Nanobody design against a thioredoxin-like protein

The site on this thioredoxin-like protein mixed aromatic side chains with lysines, arginines and acidic residues, many of them on loops. A binder had to cover the rings without stripping water from charged or backbone groups and leaving them unpaired. All structures and outcomes here were computed predictions, not measurements.

Target sequence: MKYKFLFALLLACTAFVANAQDMANFKLYSPTENAEEGLKKAIAQAKAEKKHVFVQIGGNWCVWCARFNDYATTDTQIDSLVKANYVVYHLNYSKENKNEKILAKYGYPQRFGFPVFLVLDAAGNRLHTQDSGLLEAGKGYDKNKVMTFFTNWAPQALDGEQYKKW

Starting nanobody, numbered sequentially along the chain: EVQLVESGGGLVQPGGSLRLSCAASGFFDDDDRLSWVRQAPGKGLEWVATIYQSEDFTDYVDSVKGRFTISRDNAKKSLYLQMNSLRAEDTAVYYCAKKLGGGYLSDSRGQGTLVTVSS

Co-folded model of the target and the binder:
């Protein structure tokens, strides 16, 4: 009883406290990485694991990118949903490297600001572009909207077998 | 919801300078970008400049590069546009904007401030 309650309180506290303001230690993106090669590896892994690719486009300068990453990796339900259904790729956009060619290939998602998300299938086709601003609540993110986003674009959601009776 | 108020426009001769200010009220956060857009008489909105969280991370439309400087002061909830070497084609109503989805040209902007560059 008390262990479950304490465990739940620790998870809630971690979710609130982990909204980071210190950008000095946020180094999730690599400006020097070849994004075509990195994305190809993520697509190959998604094919092997029967997952989609979740592309987080942003940079180490980006406060909202840090907030999203912390939120999505510390909330147990969101983290589990993502790991079960997606290979995550962090695609850099920075003054050192704006990745213009690959972003043009995927429909100029930078026009939505940052972070912006792509969902690719296991063949590398773009299924969706998500403006992350539509998932916000206050200085963070809305749990239901984020869960709905990941659920709606997971492989099961696009499996035609379930729609045969529609 | 954020409210934005632009100021600092006026009449100036070609080659002159102006500094525009944008004061934000309501919800203001360290968003990853803020922009200036302008509307010349009889024309649509044109993106001018964007600043991200860092003052070193800026973008400009080609026609203003080297002449305009965008800056921000998050403690004052303010955005600025320093305009030097002004030209007649810079004549427009200038708006500051916070992105509210759907690209650089968003619907969240103030009333604007008129800049007229004329002899």
């Amino acid at each position: 009883m008390k262990y479950k309650f304490l465990f739940a309180l620790l998870l809630a506290c971690t979710a609130f406290v982990a909204n980071a303001q210190d950008m000095a230690n946020f180094k999730l993106y690599s400006p020097t990485e070849n994004a075509e090669e990195g994305l190809k590896k993520a697509i190959a892994q998604a094919k092997a694991e029967k997952k989609h690719v979740f592309v987080q486009i942003g940079g180490n300068w980006c406060v909202w990118c840090a907030r999203f990453n912390d939120y999505a990796t510390t909330d147990t339900q969101i983290d589990s949903l993502v790991k079960a259904n997606y290979v995550v790729y962090h695609l850099n956009y920075s003054k050192e490297n704006k990745n213009e060619k690959i972003l043009a290939k995927y429909g100029y998602p930078q026009r939505f600001g940052f972070p912006v998300f792509l969902v690719l299938d296991a063949a590398g086709n773009r299924l969706h572009t998500q403006d992350s601003g539509l998932l916000e609540a206050g200085k963070g993110y809305d749990k239901n909207k984020v869960m709905t986003f990941f659920t709606n674009w997971a492989p099961q959601a696009l499996d035609g077998e379930q729609y045969k009776k529609w | 919801e954020v409210q934005l108020v632009e100021s600092g426009g006026g009449l100036v001769q070609p080659g002159g300078s102006l500094r525009l200010s944008c004061a934000a009220s309501g919800f203001f956060d360290d968003d990853d970008r803020l922009s200036w857009v302008r509307q010349a008489p009889g024309k649509g909105l044109e993106w001018v400049a964007t600043i991200y969280q860092s003052e070193d991370f800026t973008d400009y439309v080609d026609s203003v590069k080297g002449r305009f400087t965008i800056s921000r002061d998050n403690a004052k909830k303010s955005l600025y546009l320093q305009m030097n070497s002004l030209r007649a084609e810079d004549t427009a109503v200038y708006y500051c904007a916070k992105k509210l989805g759907g690209g650089y040209l968003s619907d969240s902007r103030g009333q604007g401030t008129l800049v007229t560059v004329s002899s």

The starting nanobody was the first reference, the running best on which each trial was built and against which it was judged.

Trial 1 made Y52I in CDR2, where the tyrosine lay against target W61 and F114. The sequence containing it was predicted to bind more loosely. No reliable pose emerged, but a branched side chain probably fitted these rings less well than a flat one.

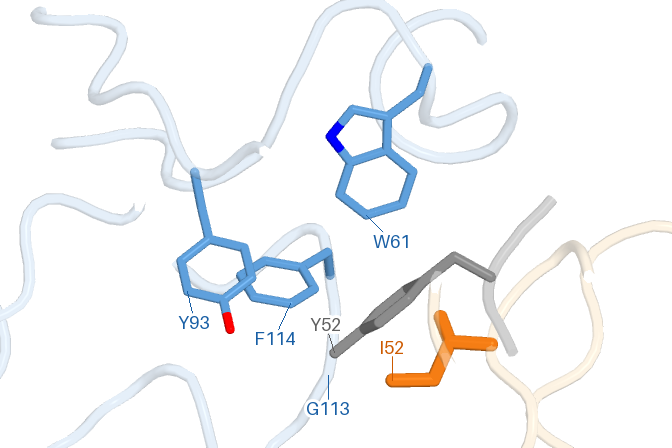
Y52I beside target W61, Y93 and F114, with the old side chain gray, the new one orange and target residues blue. Dashes in these pictures mark polar contacts in a single prediction; the text goes by what most predictions agree on, which may be fewer bonds.

Trial 2 made D32W+G101H+G102R. In CDR1, D32 grazed target W64, while in CDR3, G101 brushed target D131 and the G102 backbone hydrogen-bonded to it. The modelled complex formed less readily and had no dependable pose. Bulky residues in place of the glycines may have crowded the loop.

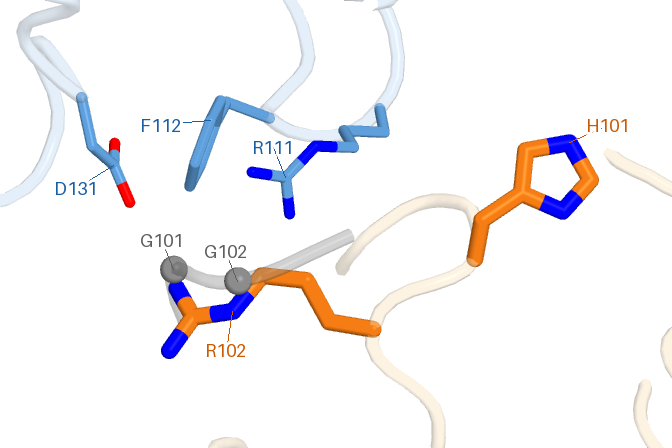
G101H+G102R laid onto the earlier pose, near target R111, F112 and D131.

Trial 3, D29N+K99F, replaced a CDR1 aspartate resting on target K139 and a CDR3 lysine salt-bridged to target D131. The pair probably impaired predicted binding. The variant could not be placed with confidence, so lost charge pairing was only a possible cause.

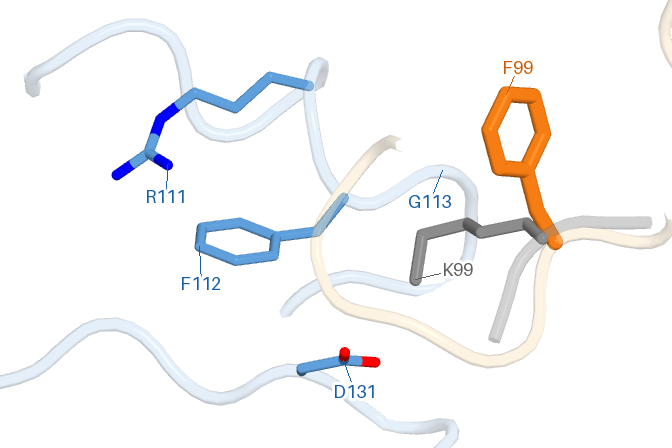
K99F near target R111, F112, G113 and D131.

Trial 4, D32N+K99M, again changed the residues that grazed target W64 and paired with target D131. Computed binding worsened sharply, with no trustworthy pose. Both variants lacking K99 had now fared badly, but each carried a second replacement that could have been responsible.

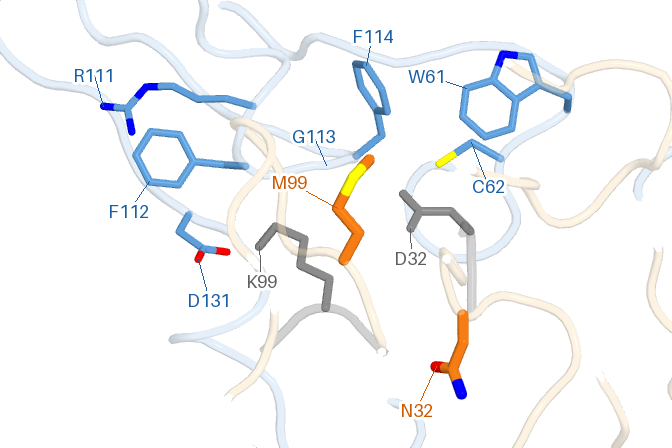
D32N+K99M laid onto the earlier pose, near target W61, F112, F114 and D131.

Trial 5 made D29P+Q53E+Y104M. D29 had rested on target K139 and Q53 on target V63, while Y104 in CDR3 skimmed target R111. The set was likely an improvement in modelled binding and became the reference. E53 lay against target W61 and hydrogen-bonded to the V63 backbone, plausibly because a carboxylate is a good acceptor for a backbone amide. P29 had no lasting contact, M104 still skimmed R111, and binder D31 gained a salt bridge to K139.

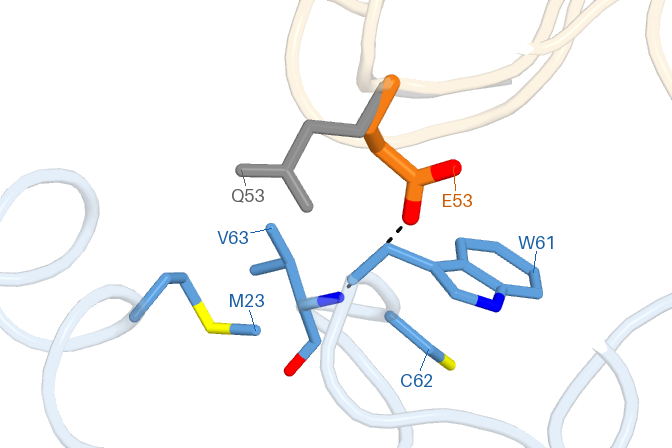
Q53E beside target W61, C62 and V63.

Trial 6 made F28T at a CDR1 position with no persistent target contact. With it installed, the nanobody was predicted to be a superior binder, and it was kept. T28 also stayed off the target, but binder R33 now met target W61 and F114 and hydrogen-bonded to the F114 backbone. The smaller residue may have let CDR1 settle differently.

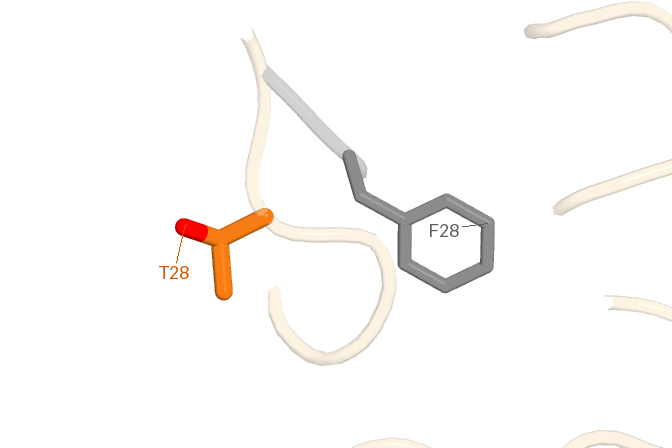
F28T, with no target residue close enough to be drawn.

Trial 7 made D31V+F57S. D31 had formed salt bridges with target R67 and K139, and F57 in CDR2 had covered target W61, Y93, S94, K95 and K98. This sequence was predicted to bind far more loosely and gave no reliable pose. Lost charge pairing, lost nonpolar surface or both could have been the cause.

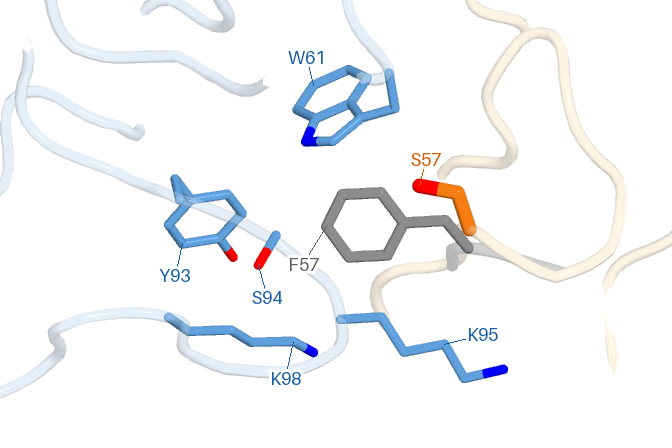
F57S laid onto the earlier pose, near target W61, Y93, S94, K95 and K98.

Trial 8, F57L+L100R, changed the same phenylalanine and a CDR3 leucine that had no stable contact. The modelled complex formed more readily, and both replacements were carried forward. L57 kept all the ring's partners except K98, and R100 brushed target G138 and K139. Binder D56 now met target K95 and the binder's T58 backbone hydrogen-bonded to K98, although R33 left target W61. Leucine may have allowed CDR2 to sit closer.

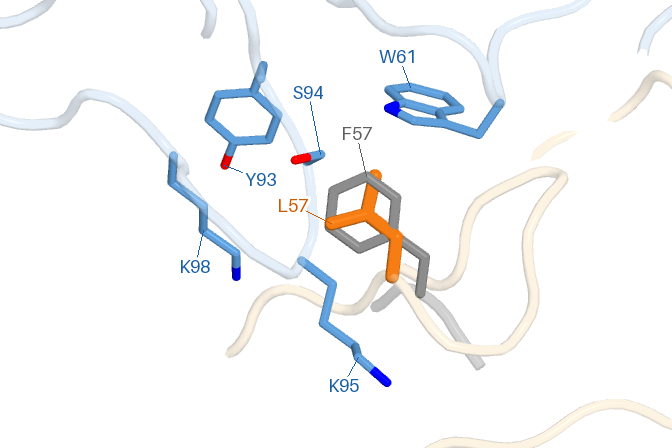
F57L beside target W61, Y93, S94, K95 and K98.

Trial 9 made L34F+K99L. L34 in CDR1 had no regular target contact, and by this stage neither did K99. The pair probably improved predicted binding and entered the reference. Neither new residue engaged the target, while binder R33 lost its packing against target F114 and binder D56 lost a salt bridge to target K95. The contacts did not explain the gain.

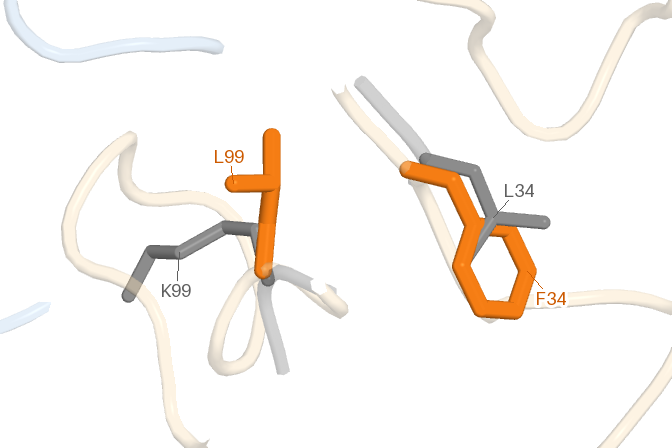
L34F+K99L, with no target residue close enough to be drawn.

Trial 10 made G101R, where the glycine lightly touched target W64 and E136. Computed binding worsened. The arginine lay against W64, but binder G102 lost its backbone hydrogen bonds to target F114 and E136, and binder M104 came off target F112. Accommodating the side chain apparently displaced the neighbouring stretch of CDR3.

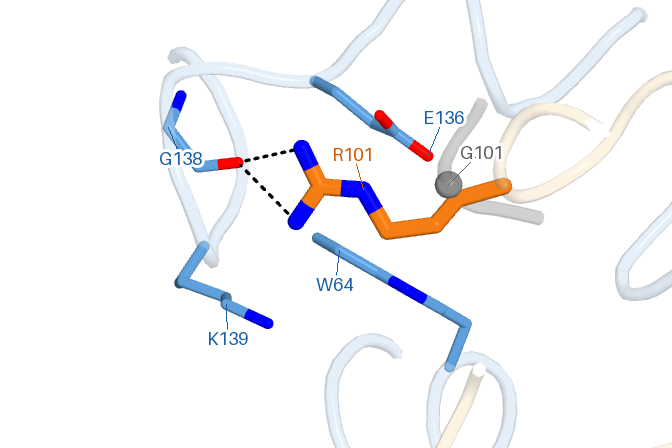
G101R beside target W64, E136, G138 and K139.

Trial 11 made Y52E+E53Y+G101N. Y52 had lain against target W61 and F114, E53 had engaged target W61 and V63, and G101 had grazed target W64 and E136. The set was likely a large setback for modelled binding, and no credible pose remained. The ring and the acid seemed not to be interchangeable, though G101N could also have contributed.

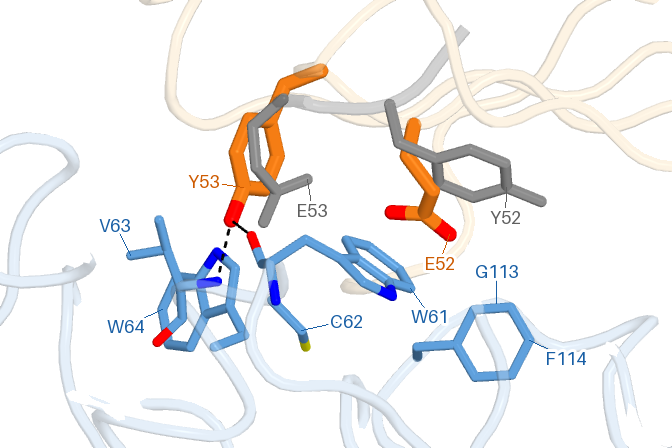
Y52E+E53Y near target W61, V63, W64 and F114.

Trial 12 made P29F+M104H+S106I. Of the old residues, only M104 consistently touched the target, at F112 and G113. With these installed, the nanobody was expected to prove a superior binder, and it became the reference. H104 lay against F112 and formed a backbone-to-backbone hydrogen bond with it, while F29 and I106 had no lasting contacts. Binder R33 again packed against target W61 and F114, and binder D31 lost its bridge to target K139. The backbone pairing may have helped, but no replacement was tested alone.

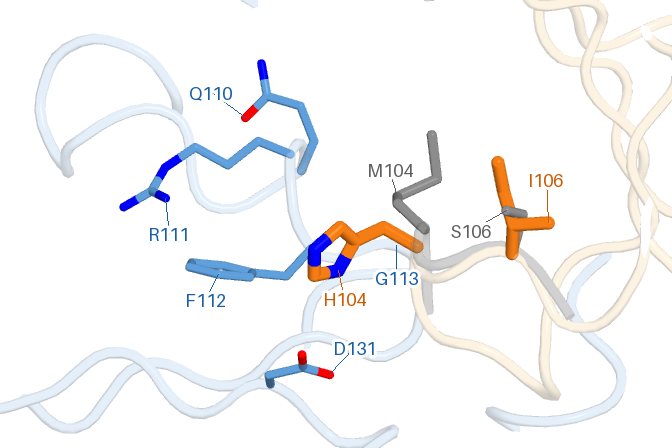
M104H+S106I near target R111, F112 and G113.

Trial 13 made D59S+G101S+G103V. D59 in CDR2 had hydrogen-bonded to target Y93 and salt-bridged to target K98. G101 had brushed target W64 and E136, and G103 target F112, G113, D131 and E136. This sequence was predicted to bind much more loosely, in a shifted pose. S101 paired with the target's F114 backbone, but binder G102 lost its hydrogen bonds, R33 left target W61, S59 held no contact, and V103 only skimmed target Q110 to G113. Removing the acid and crowding the glycine-rich loop were both plausible causes.

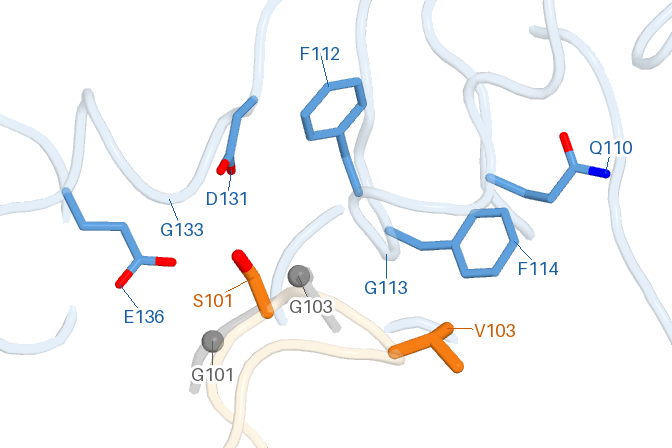
G101S+G103V, with the old binder laid onto the new pose, near target F112, G113, F114 and E136.

Trial 14, E53Q+L57F, restored two starting residues. E53 had touched target W61 and V63 and bonded to the V63 backbone, and L57 had covered target W61 and Y93 to K95. The modelled complex formed far less readily. Q53 kept only the packing against V63, and binder R33 lost its hold on target W61 and F114. These losses apparently outweighed F57 reaching target K98 and binder D56 bridging to K95.

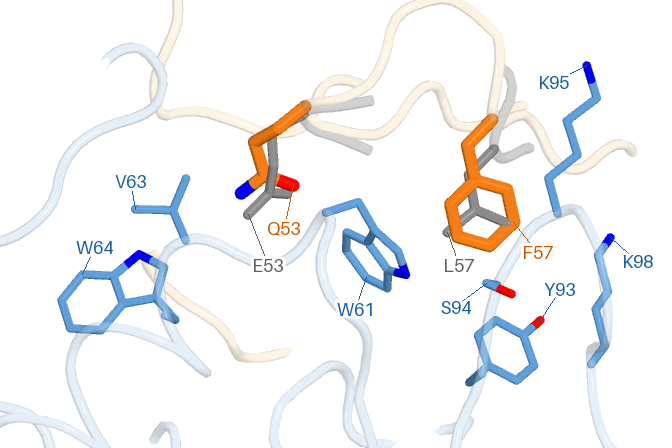
E53Q+L57F beside target W61, V63, Y93, K95 and K98.

Trial 15 made L57F alone, at the leucine covering target W61 and Y93 to K95. It probably impaired predicted binding. The ring again reached target K98 and binder D56 bridged to K95, but binder S54 came off W61, suggesting that the larger residue disturbed the seating of CDR2. The decline was milder than in trial 14, which implied that E53Q had carried its own cost.

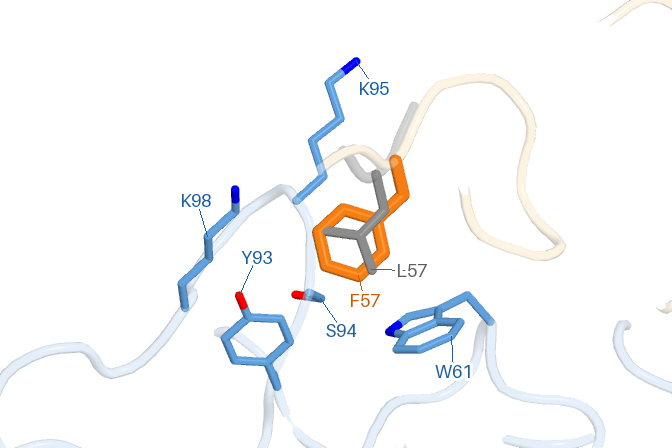
L57F beside target W61, Y93, S94, K95 and K98.

The best design was the reference from trial 12, carrying F28T+D29F+L34F+Q53E+F57L+K99L+L100R+Y104H+S106I. It was predicted to bind far better than the start, with a confidently modelled interface.

Its sequence: EVQLVESGGGLVQPGGSLRLSCAASGFTFDDDRFSWVRQAPGKGLEWVATIYESEDLTDYVDSVKGRFTISRDNAKKSLYLQMNSLRAEDTAVYYCAKLRGGGHLIDSRGQGTLVTVSS

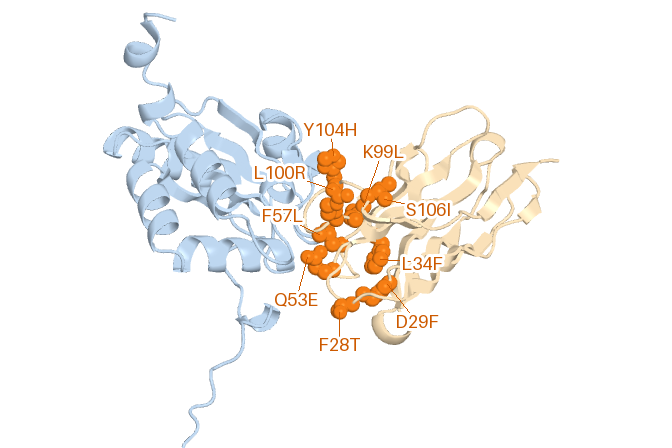
The whole final complex, with the target pale blue, the binder pale orange and side chains that differ from the start as orange spheres.

The predictions favored a binder that surrounded target W61 with R33, Y52, E53, S54 and L57. They preferred tyrosine over isoleucine at binder position 52, glutamate at 53 to bond with the target's V63 backbone, and leucine over phenylalanine at 57. Acids at binder positions 31 and 59 paired with target R67 and K98, though neither was tested alone. CDR3 worked largely through its backbone, with G102 bonding to target F114 and E136 and H104 to target F112.

The predictions disfavored every variant that added side chains at binder glycines 101 to 103, as well as those that removed the acid at 31, 32, 53 or 59, although most of these carried several replacements. They also rewarded changes away from the target, most clearly threonine in place of phenylalanine at binder position 28.